# A nanobody against a TPM domain-containing protein from Alcaligenaceae

The starting design was a 119-residue nanobody modelled against a largely helical face of its target, a TPM domain-containing protein from Alcaligenaceae. All structures and effects on binding described here were computed predictions, not measurements.

Target sequence: MAGNKLINSLGITQLSGVLIKRKYFNDRAVAELESYIRESETKHKAELVVAIETLPPSGQTLSQERALEVFGRLRVWDTPLNSGVLLYINLSVRTIEIIADRGIEVSNASWQSVCSGISTHFAQKQYMIGLKKGIEEITELLAENHMEDIENPEENRLSNKPHFL

Starting nanobody: EVQLQESGGGLVQAGGSLRLSCAASGRTDRISSYGWFRQAPGKEREFVAEIFLRLGGTYYADSVKGRFTISRDNAKNTVYLQMNSLKPEDTAVYYCAATERYSDPLIYWGQGTQVTVSS

Predicted starting complex, target first:
Amino acid sequence: MAGNKLINSLGITQLSGVLIKRKYFNDRAVAELESYIRESETKHKAELVVAIETLPPSGQTLSQERALEVFGRLRVWDTPLNSGVLLYINLSVRTIEIIADRGIEVSNASWQSVCSGISTHFAQKQYMIGLKKGIEEITELLAENHMEDIENPEENRLSNKPHFL
Amino acid sequence: EVQLQESGGGLVQAGGSLRLSCAASGRTDRISSYGWFRQAPGKEREFVAEIFLRLGGTYYADSVKGRFTISRDNAKNTVYLQMNSLKPEDTAVYYCAATERYSDPLIYWGQGTQVTVSS
Repeated sequence: MAGNKLINSLGITQLSGVLIKRKYFNDRAVAELESYIRESETKHKAELVVAIETLPPSGQTLSQERALEVFGRLRVWDTPLNSGVLLYINLSVRTIEIIADRGIEVSNASWQSVCSGISTHFAQKQYMIGLKKGIEEITELLAENHMEDIENPEENRLSNKPHFL
Repeated sequence: EVQLQESGGGLVQAGGSLRLSCAASGRTDRISSYGWFRQAPGKEREFVAEIFLRLGGTYYADSVKGRFTISRDNAKNTVYLQMNSLKPEDTAVYYCAATERYSDPLIYWGQGTQVTVSS
């Protein structure tokens, strides 16, 4: 009896994330997102990694705990200036987390404001709009650090492709 | 502290075109994006288009995608909305909006300009 309810709930949630990916993140949308991430990195010295997960977190894992795990797994910590930033999205439960390394001088309140803005768009099923505007806003926050070598981008950093997990 | 002045509204036949302009003045150095919204009688104000300044990304409501184009002239602090293939349902007051830095966002609004599309 409990297994039947659990299976139906988990099945509905898993399907929701997969259906959202299929409907809103086709190849053209993904290529556009990749171009946005690449262009963002020409405007600041940070390294922006975007991770999009379609399945719900295992068990009782909190979204922030999962984002930290993904931060480690994608090696977002592996930057010379501790300047990695992860934007983590779970489509099935519609959670958004931003994890910034210690070299980034942006307040948690600023990150929470970005996440809240993305969440507002996701609530209206405006997934690509929300993500692209989120990247614009992250770029503004990171560029406020007055990065000097924007015209001379650093070689071979973390991947600019969004990571679907 | 940012002032927005729209122009270019008017009456046009269905299928026609109009170009709206929004001149920004004052302390525009902190503006992260400009946008256009519209409000038809009896309806709530709805998003039409937005342009972000640093990355240059443009965003459109589904109802206008492919017909409307937002653009900007950096030197003049002016934002445009090119409206092509106009339909009667595009009839509304169009408002220019400007948004300051995201971390503590302020939204400035223009006074609006009427666009009327006749059948």

Residues are numbered sequentially along each chain, without an antibody numbering scheme. The binder's CDR2 lay across the target's helices, with Phe52 against target Lys133 and Glu136, and Leu55 among target Tyr36, Glu39, Ser40, Lys43, Glu136 and Thr139. Binder Glu50 and Arg54 formed salt bridges with target Lys133 and Glu140, respectively, while the Gly57 backbone and Tyr59 made hydrogen bonds to target Glu136 and Tyr36.

In CDR1, Ser32 rested on target Glu140. In CDR3, Arg101 paired with target Glu144, Tyr102 hydrogen-bonded to the backbone of target Ser113, and Ser103 touched target Ser110. Each variant was made from the best design so far, called the reference, and compared with it. All mutations were in the binder.

Variant 1. S33R was predicted to be helpful and became the reference. Ser33 in CDR1 had made no consistent contact, whereas the longer arginine just reached target Glu137. The contact was marginal, but a positive charge near this acidic stretch of helix plausibly accounted for the gain.

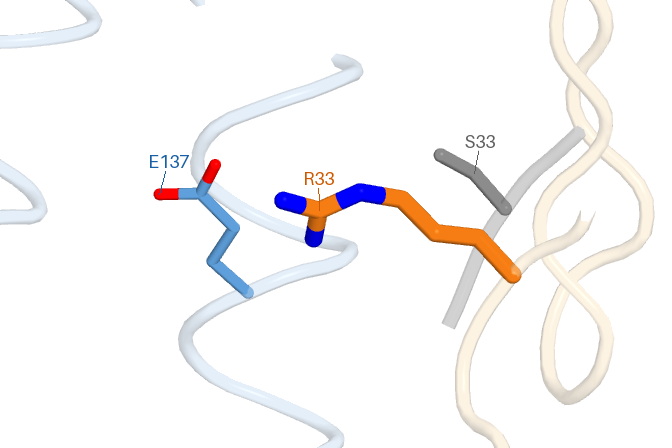
S33R beside target Glu137, with the old side chain in gray, the new one in orange and target residues in blue. Dashes in these pictures mark polar contacts in a single prediction; the text counts only contacts that most of the models share.

Variant 2. F52L sharply decreased predicted affinity and was dropped. The CDR2 phenylalanine had lain against target Lys133 and Glu136, and with leucine the model could no longer place the binder reliably. A flat ring probably covered the hydrocarbon stems of these charged residues better than a smaller, branched side chain could.

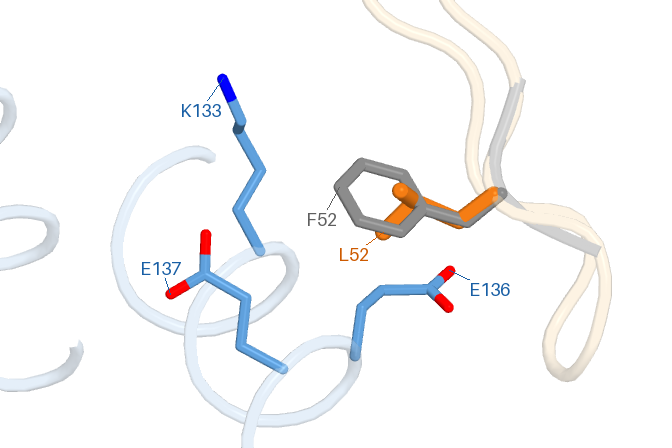
F52L laid onto the earlier design's pose, with target Lys133, Glu136 and Glu137.

Variant 3. Y59Q made the binder much less likely to bind, by the model. In the reference, Tyr59 hydrogen-bonded to target Tyr36 and leaned on target Ile129, Lys132 and Lys133. The variant had no dependable pose. Glutamine can form hydrogen bonds too, but presumably could not supply the ring's packing surface at the same time.

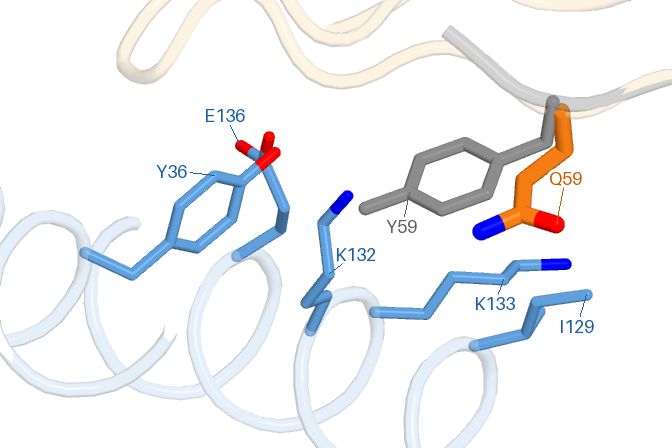
Y59Q laid onto the earlier design's pose, with target Tyr36, Ile129, Lys132, Lys133 and Glu136.

Variant 4. Y59W with Y102N was far inferior by the score, and its placement was uncertain. Tryptophan kept position 59 aromatic, but added bulk and lacked the hydroxyl suited to bonding with target Tyr36. Asparagine replaced a CDR3 ring that, in this reference, rested on target Ser110 and Leu141. The two effects could not be separated.

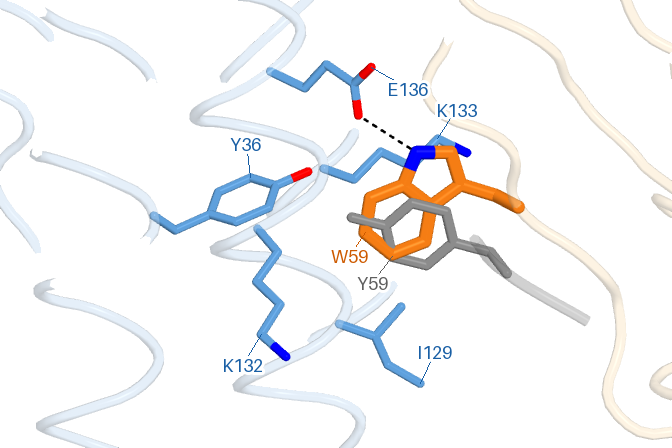
Y59W with target Tyr36, Ile129, Lys132, Lys133 and Glu136.

Variant 5. L55H was predicted to be very harmful. Leu55 had nestled between two target helices, touching Tyr36, Glu39 and Ser40 on one and Ile135, Glu136 and Thr139 on the other. With histidine, no convincing complex emerged. Despite its charged rim, this niche seemed to suit an aliphatic side chain better than a polar ring.

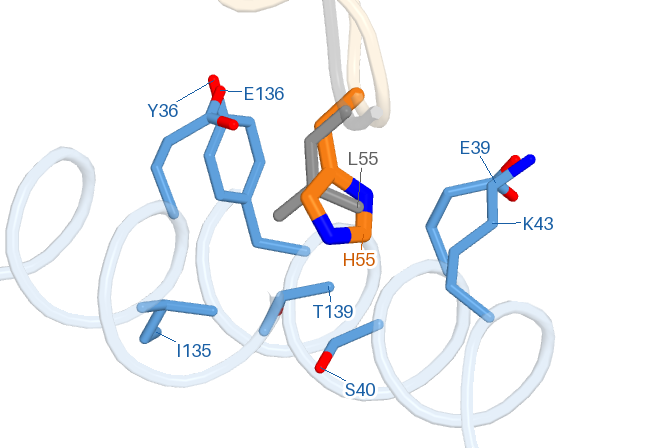
L55H laid onto the earlier design's pose, among target residues including Tyr36, Glu39, Ile135 and Thr139.

Variant 6. With E50P, predicted affinity fell steeply. The mutation removed the salt bridge between binder Glu50 and target Lys133, and the model lost confidence in the pose. Proline may also have distorted the strand leading into CDR2, so the loss could not be attributed to charge alone.

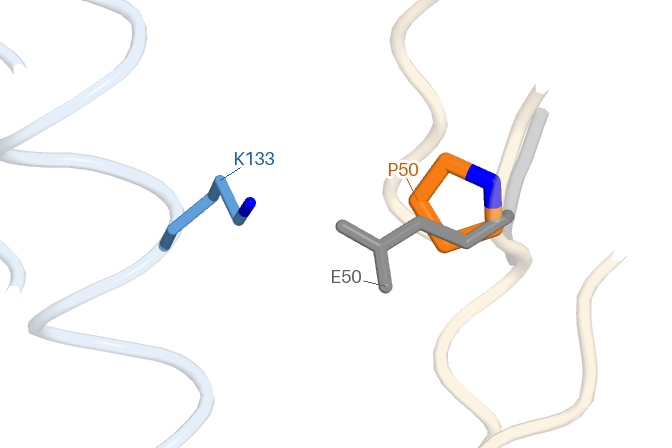
E50P laid onto the earlier design's pose, beside target Lys133.

Variant 7. The model rated L55Y with Y102K much less likely to bind and found no settled pose for it. Tyrosine may have been too large for the leucine's niche between the helices, while lysine put a charge where a ring had met target Ser110 and Leu141. Either could have contributed, although the result echoed that of histidine at position 55.

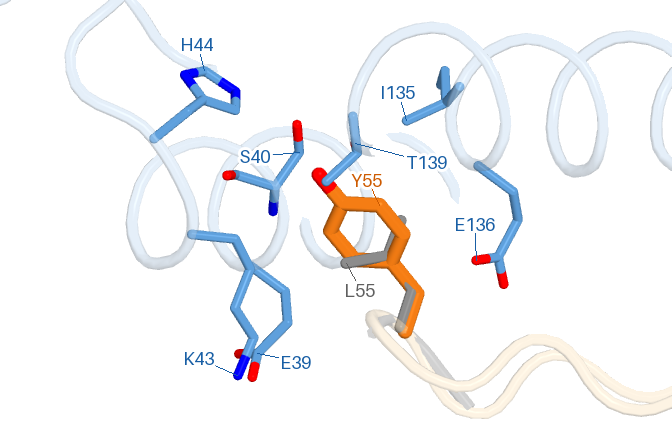
L55Y laid onto the earlier design's pose, among target residues including Glu39, Lys43, His44 and Ile135.

Variant 8. R33H with L55N was predicted to be strongly harmful, leaving the binding mode unresolved. Histidine, shorter and mostly neutral, replaced the arginine that had grazed target Glu137. Asparagine put a polar amide where leucine had met target Tyr36 and Ile135. Lost packing at position 55 was a plausible cause, but it was not isolated.

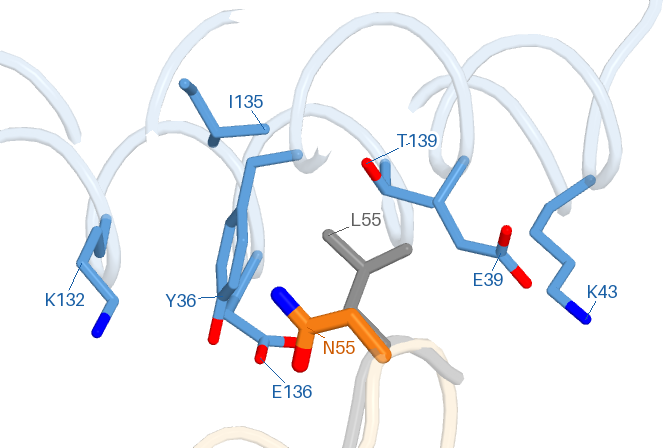
L55N laid onto the earlier design's pose, with target residues including Tyr36, Ile135, Glu136 and Thr139.

Variant 9. E50M with G56R scored far below the reference and could not be positioned with confidence. Methionine had no charge with which to pair with target Lys133. Gly56 had only brushed target Glu136, and although arginine might seem a good partner for that acid, it could have crowded or strained the CDR2 turn.

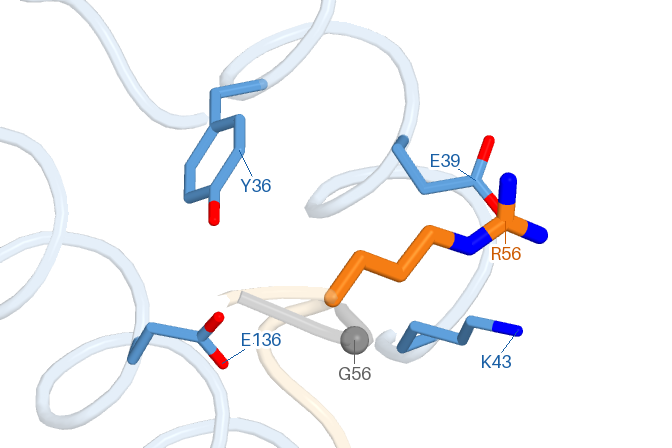
G56R laid onto the earlier design's pose, with target Tyr36, Glu39, Lys43 and Glu136.

Variant 10. Y102G with L106A increased predicted affinity, and both mutations were carried forward. Tyr102 gave up its packing on target Ser110 and Leu141, leaving a glycine that only skimmed target Ser113. Position 106 had no regular contact before or after. The pose shifted, and in the new reference binder Arg33 formed a salt bridge with target Glu137. A slimmer, more flexible CDR3 may have let the binder settle differently, but neither mutation could be credited alone.

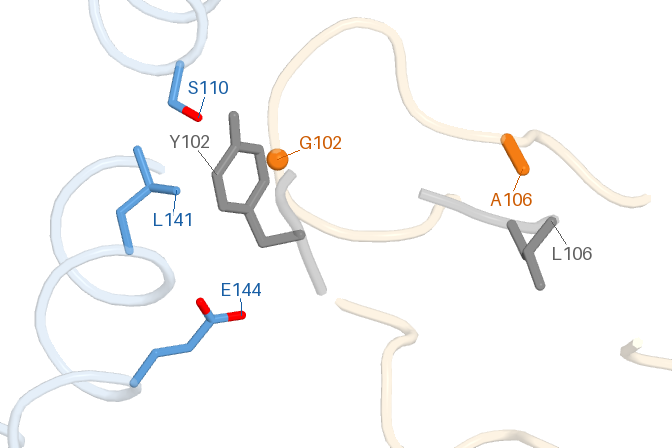
Y102G and L106A with target Ser110, Leu141 and Glu144.

Variant 11. F52A with S103H was much less likely to bind, by the model, and yielded no trustworthy pose. Alanine stripped away the ring lying on target Lys133 and Glu136. Histidine enlarged a CDR3 residue that had lightly touched target Ala109, Ser110 and Ser113. Given the earlier F52L result, losing the phenylalanine was the likelier cause.

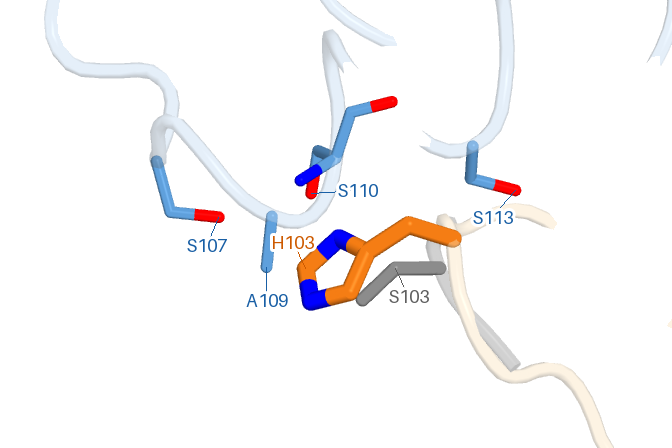
S103H laid onto the earlier design's pose, with target Ser107, Ala109, Ser110 and Ser113.

Variant 12. R33Q caused a large decrease in predicted affinity. Neutral glutamine could not keep the salt bridge to target Glu137, and the binder's placement became unreliable. This single mutation suggested that a contact which began as marginal had become an important support.

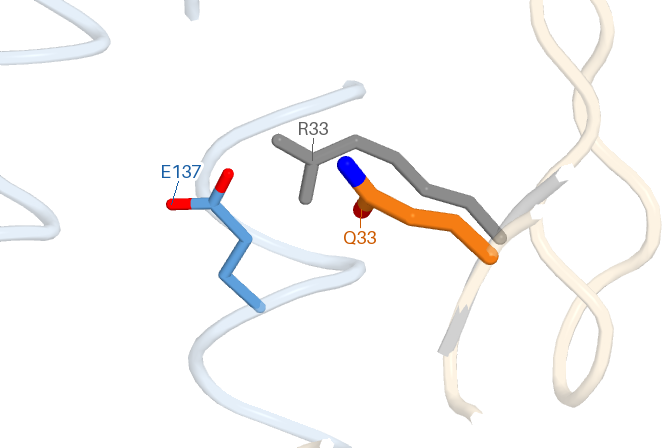
R33Q beside target Glu137.

Variant 13. Y59L with S103N was markedly inferior by the score, with no well-defined pose. Leucine remained hydrophobic, but could neither hydrogen-bond to target Tyr36 nor offer a flat face to target Ile129, Lys132 and Lys133. The change at position 103 affected only light contacts, so suspicion fell mainly on position 59, as Y59Q had also suggested.

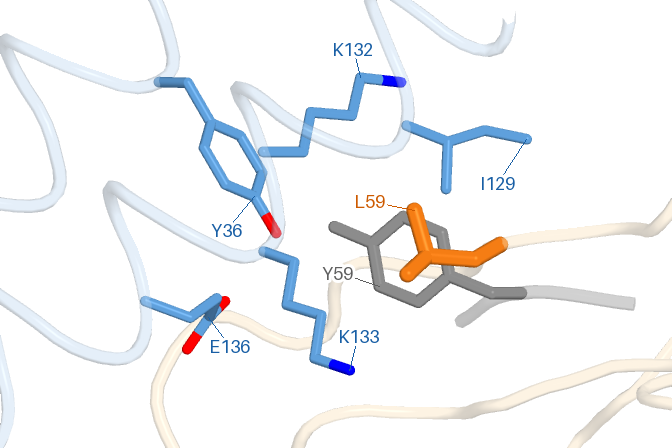
Y59L with target Tyr36, Ile129, Lys132, Lys133 and Glu136.

Variant 14. S103R was predicted to be harmless but brought no clear gain, so the reference stood. Arginine rested against target Ala109, replacing the serine's faint contacts with target Ala109, Ser110 and Ser113. This edge of the interface apparently had room for a long side chain, but gave it no charged partner.

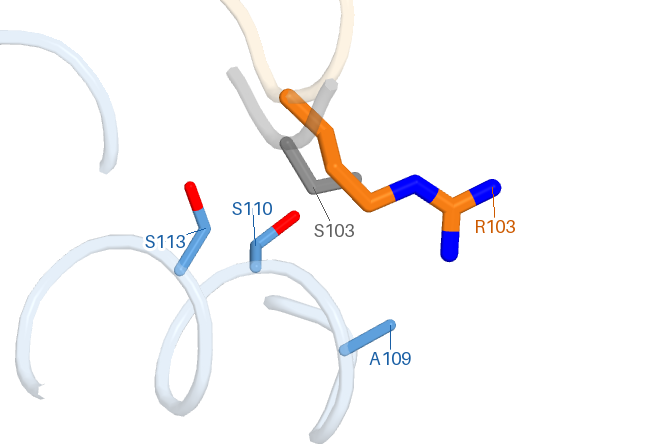
S103R with target Ala109, Ser110 and Ser113.

Variant 15. E50Y with R54V was predicted to be severely harmful. Tyr50 lost the salt bridge to target Lys133 and made only a glancing contact with target His121. Val54 still touched target Lys43 and Glu140, but lacked the arginine's salt bridge to Glu140 and its reach to target Thr139 and Ala143. Removing two charge pairs probably explained the drop, though their shares were unknown.

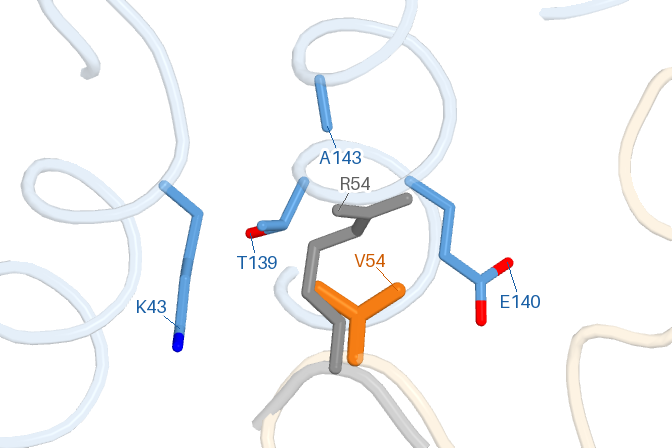
R54V with target Lys43, Thr139, Glu140 and Ala143.

Variant 16. D104R left predicted affinity essentially unchanged and was not kept. Neither side chain at this CDR3 position made lasting contact with the target. The result suggested that adding positive charge was of little use without an acidic partner in reach.

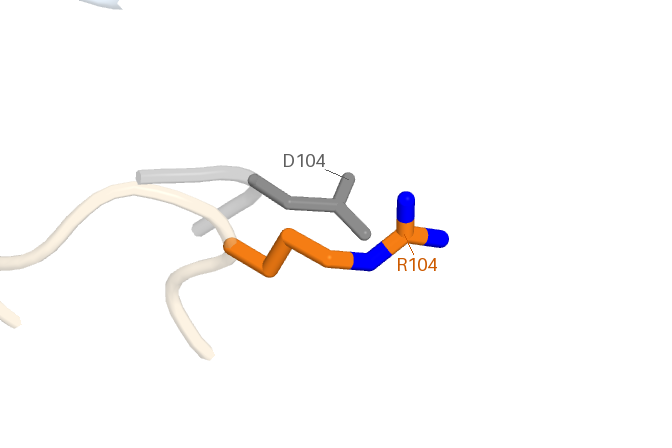
D104R, with no target residue close enough to be drawn.

Variant 17. G57D made binding far less likely, by the model. The Gly57 backbone had hydrogen-bonded to target Glu136, and the variant found no stable placement. Aspartate would have brought a negative charge close to that glutamate, and may also have disfavored a backbone shape accessible to glycine.

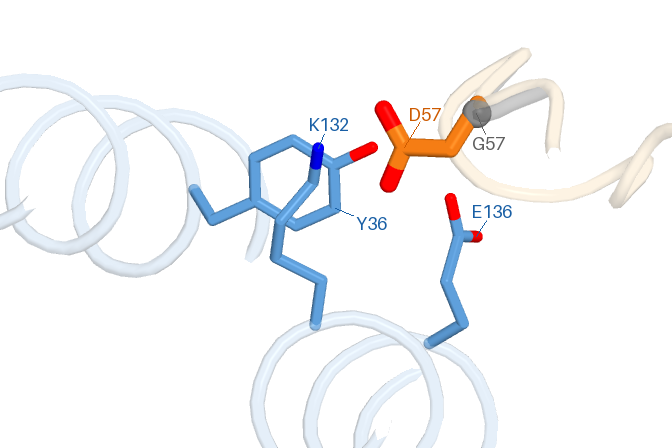
G57D laid onto the earlier design's pose, with target Tyr36, Lys132 and Glu136.

Variant 18. E100R with R101L was superior by the score and became the reference. Position 100 had no persistent contact in either form. Position 101 exchanged a salt bridge with target Glu144 for leucine packing against target Glu137 and Glu140, while Arg30 in the binder's CDR1 paired with Glu144 in the resulting complex. The new packing or the removal of a negative charge near an acidic surface may have helped, but the mutations were not tested separately.

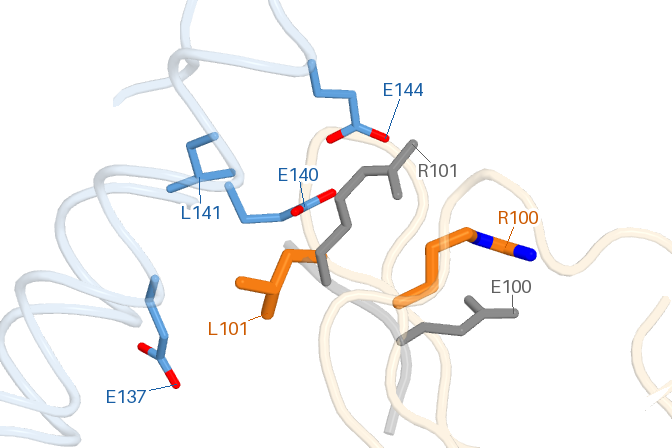
R101L and E100R with target Glu137, Glu140, Leu141 and Glu144.

Variant 18 was the best design overall. It carried S33R, E100R, R101L, Y102G and L106A, scored far above the start, and had a confidently predicted interface.

Final nanobody: EVQLQESGGGLVQAGGSLRLSCAASGRTDRISRYGWFRQAPGKEREFVAEIFLRLGGTYYADSVKGRFTISRDNAKNTVYLQMNSLKPEDTAVYYCAATRLGSDPAIYWGQGTQVTVSS

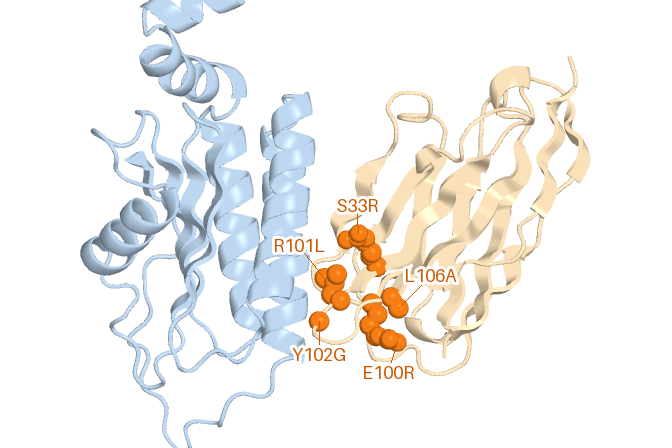
The whole final complex, with the target in pale blue, the binder in pale orange and the side chains that differ from the start as orange spheres.

For this target, the predictions favored an intact CDR2 core: an aromatic Phe52 over target Lys133 and Glu136, an aliphatic Leu55 between the helices, Gly57 with its backbone bonded to target Glu136, and Tyr59 combining ring packing with a hydrogen bond to target Tyr36. Around that core they favored matched charges, with binder Arg33, Arg54 and Arg30 facing target Glu137, Glu140 and Glu144, and binder Glu50 facing target Lys133. Among these charges, the evidence was most direct for Arg33, and Arg30 was never varied.

CDR3 was more accommodating. The preferred combination included Gly102 and a hydrophobic Leu101 against target Glu137 and Glu140, each introduced with a second mutation, while arginine at 103 or 104 added nothing evident. The predictions argued against losing the rings at 52 and 59, placing polar or bulky residues at 55, putting an acid at 57, or breaking the salt bridges made by binder positions 33, 50 and 54.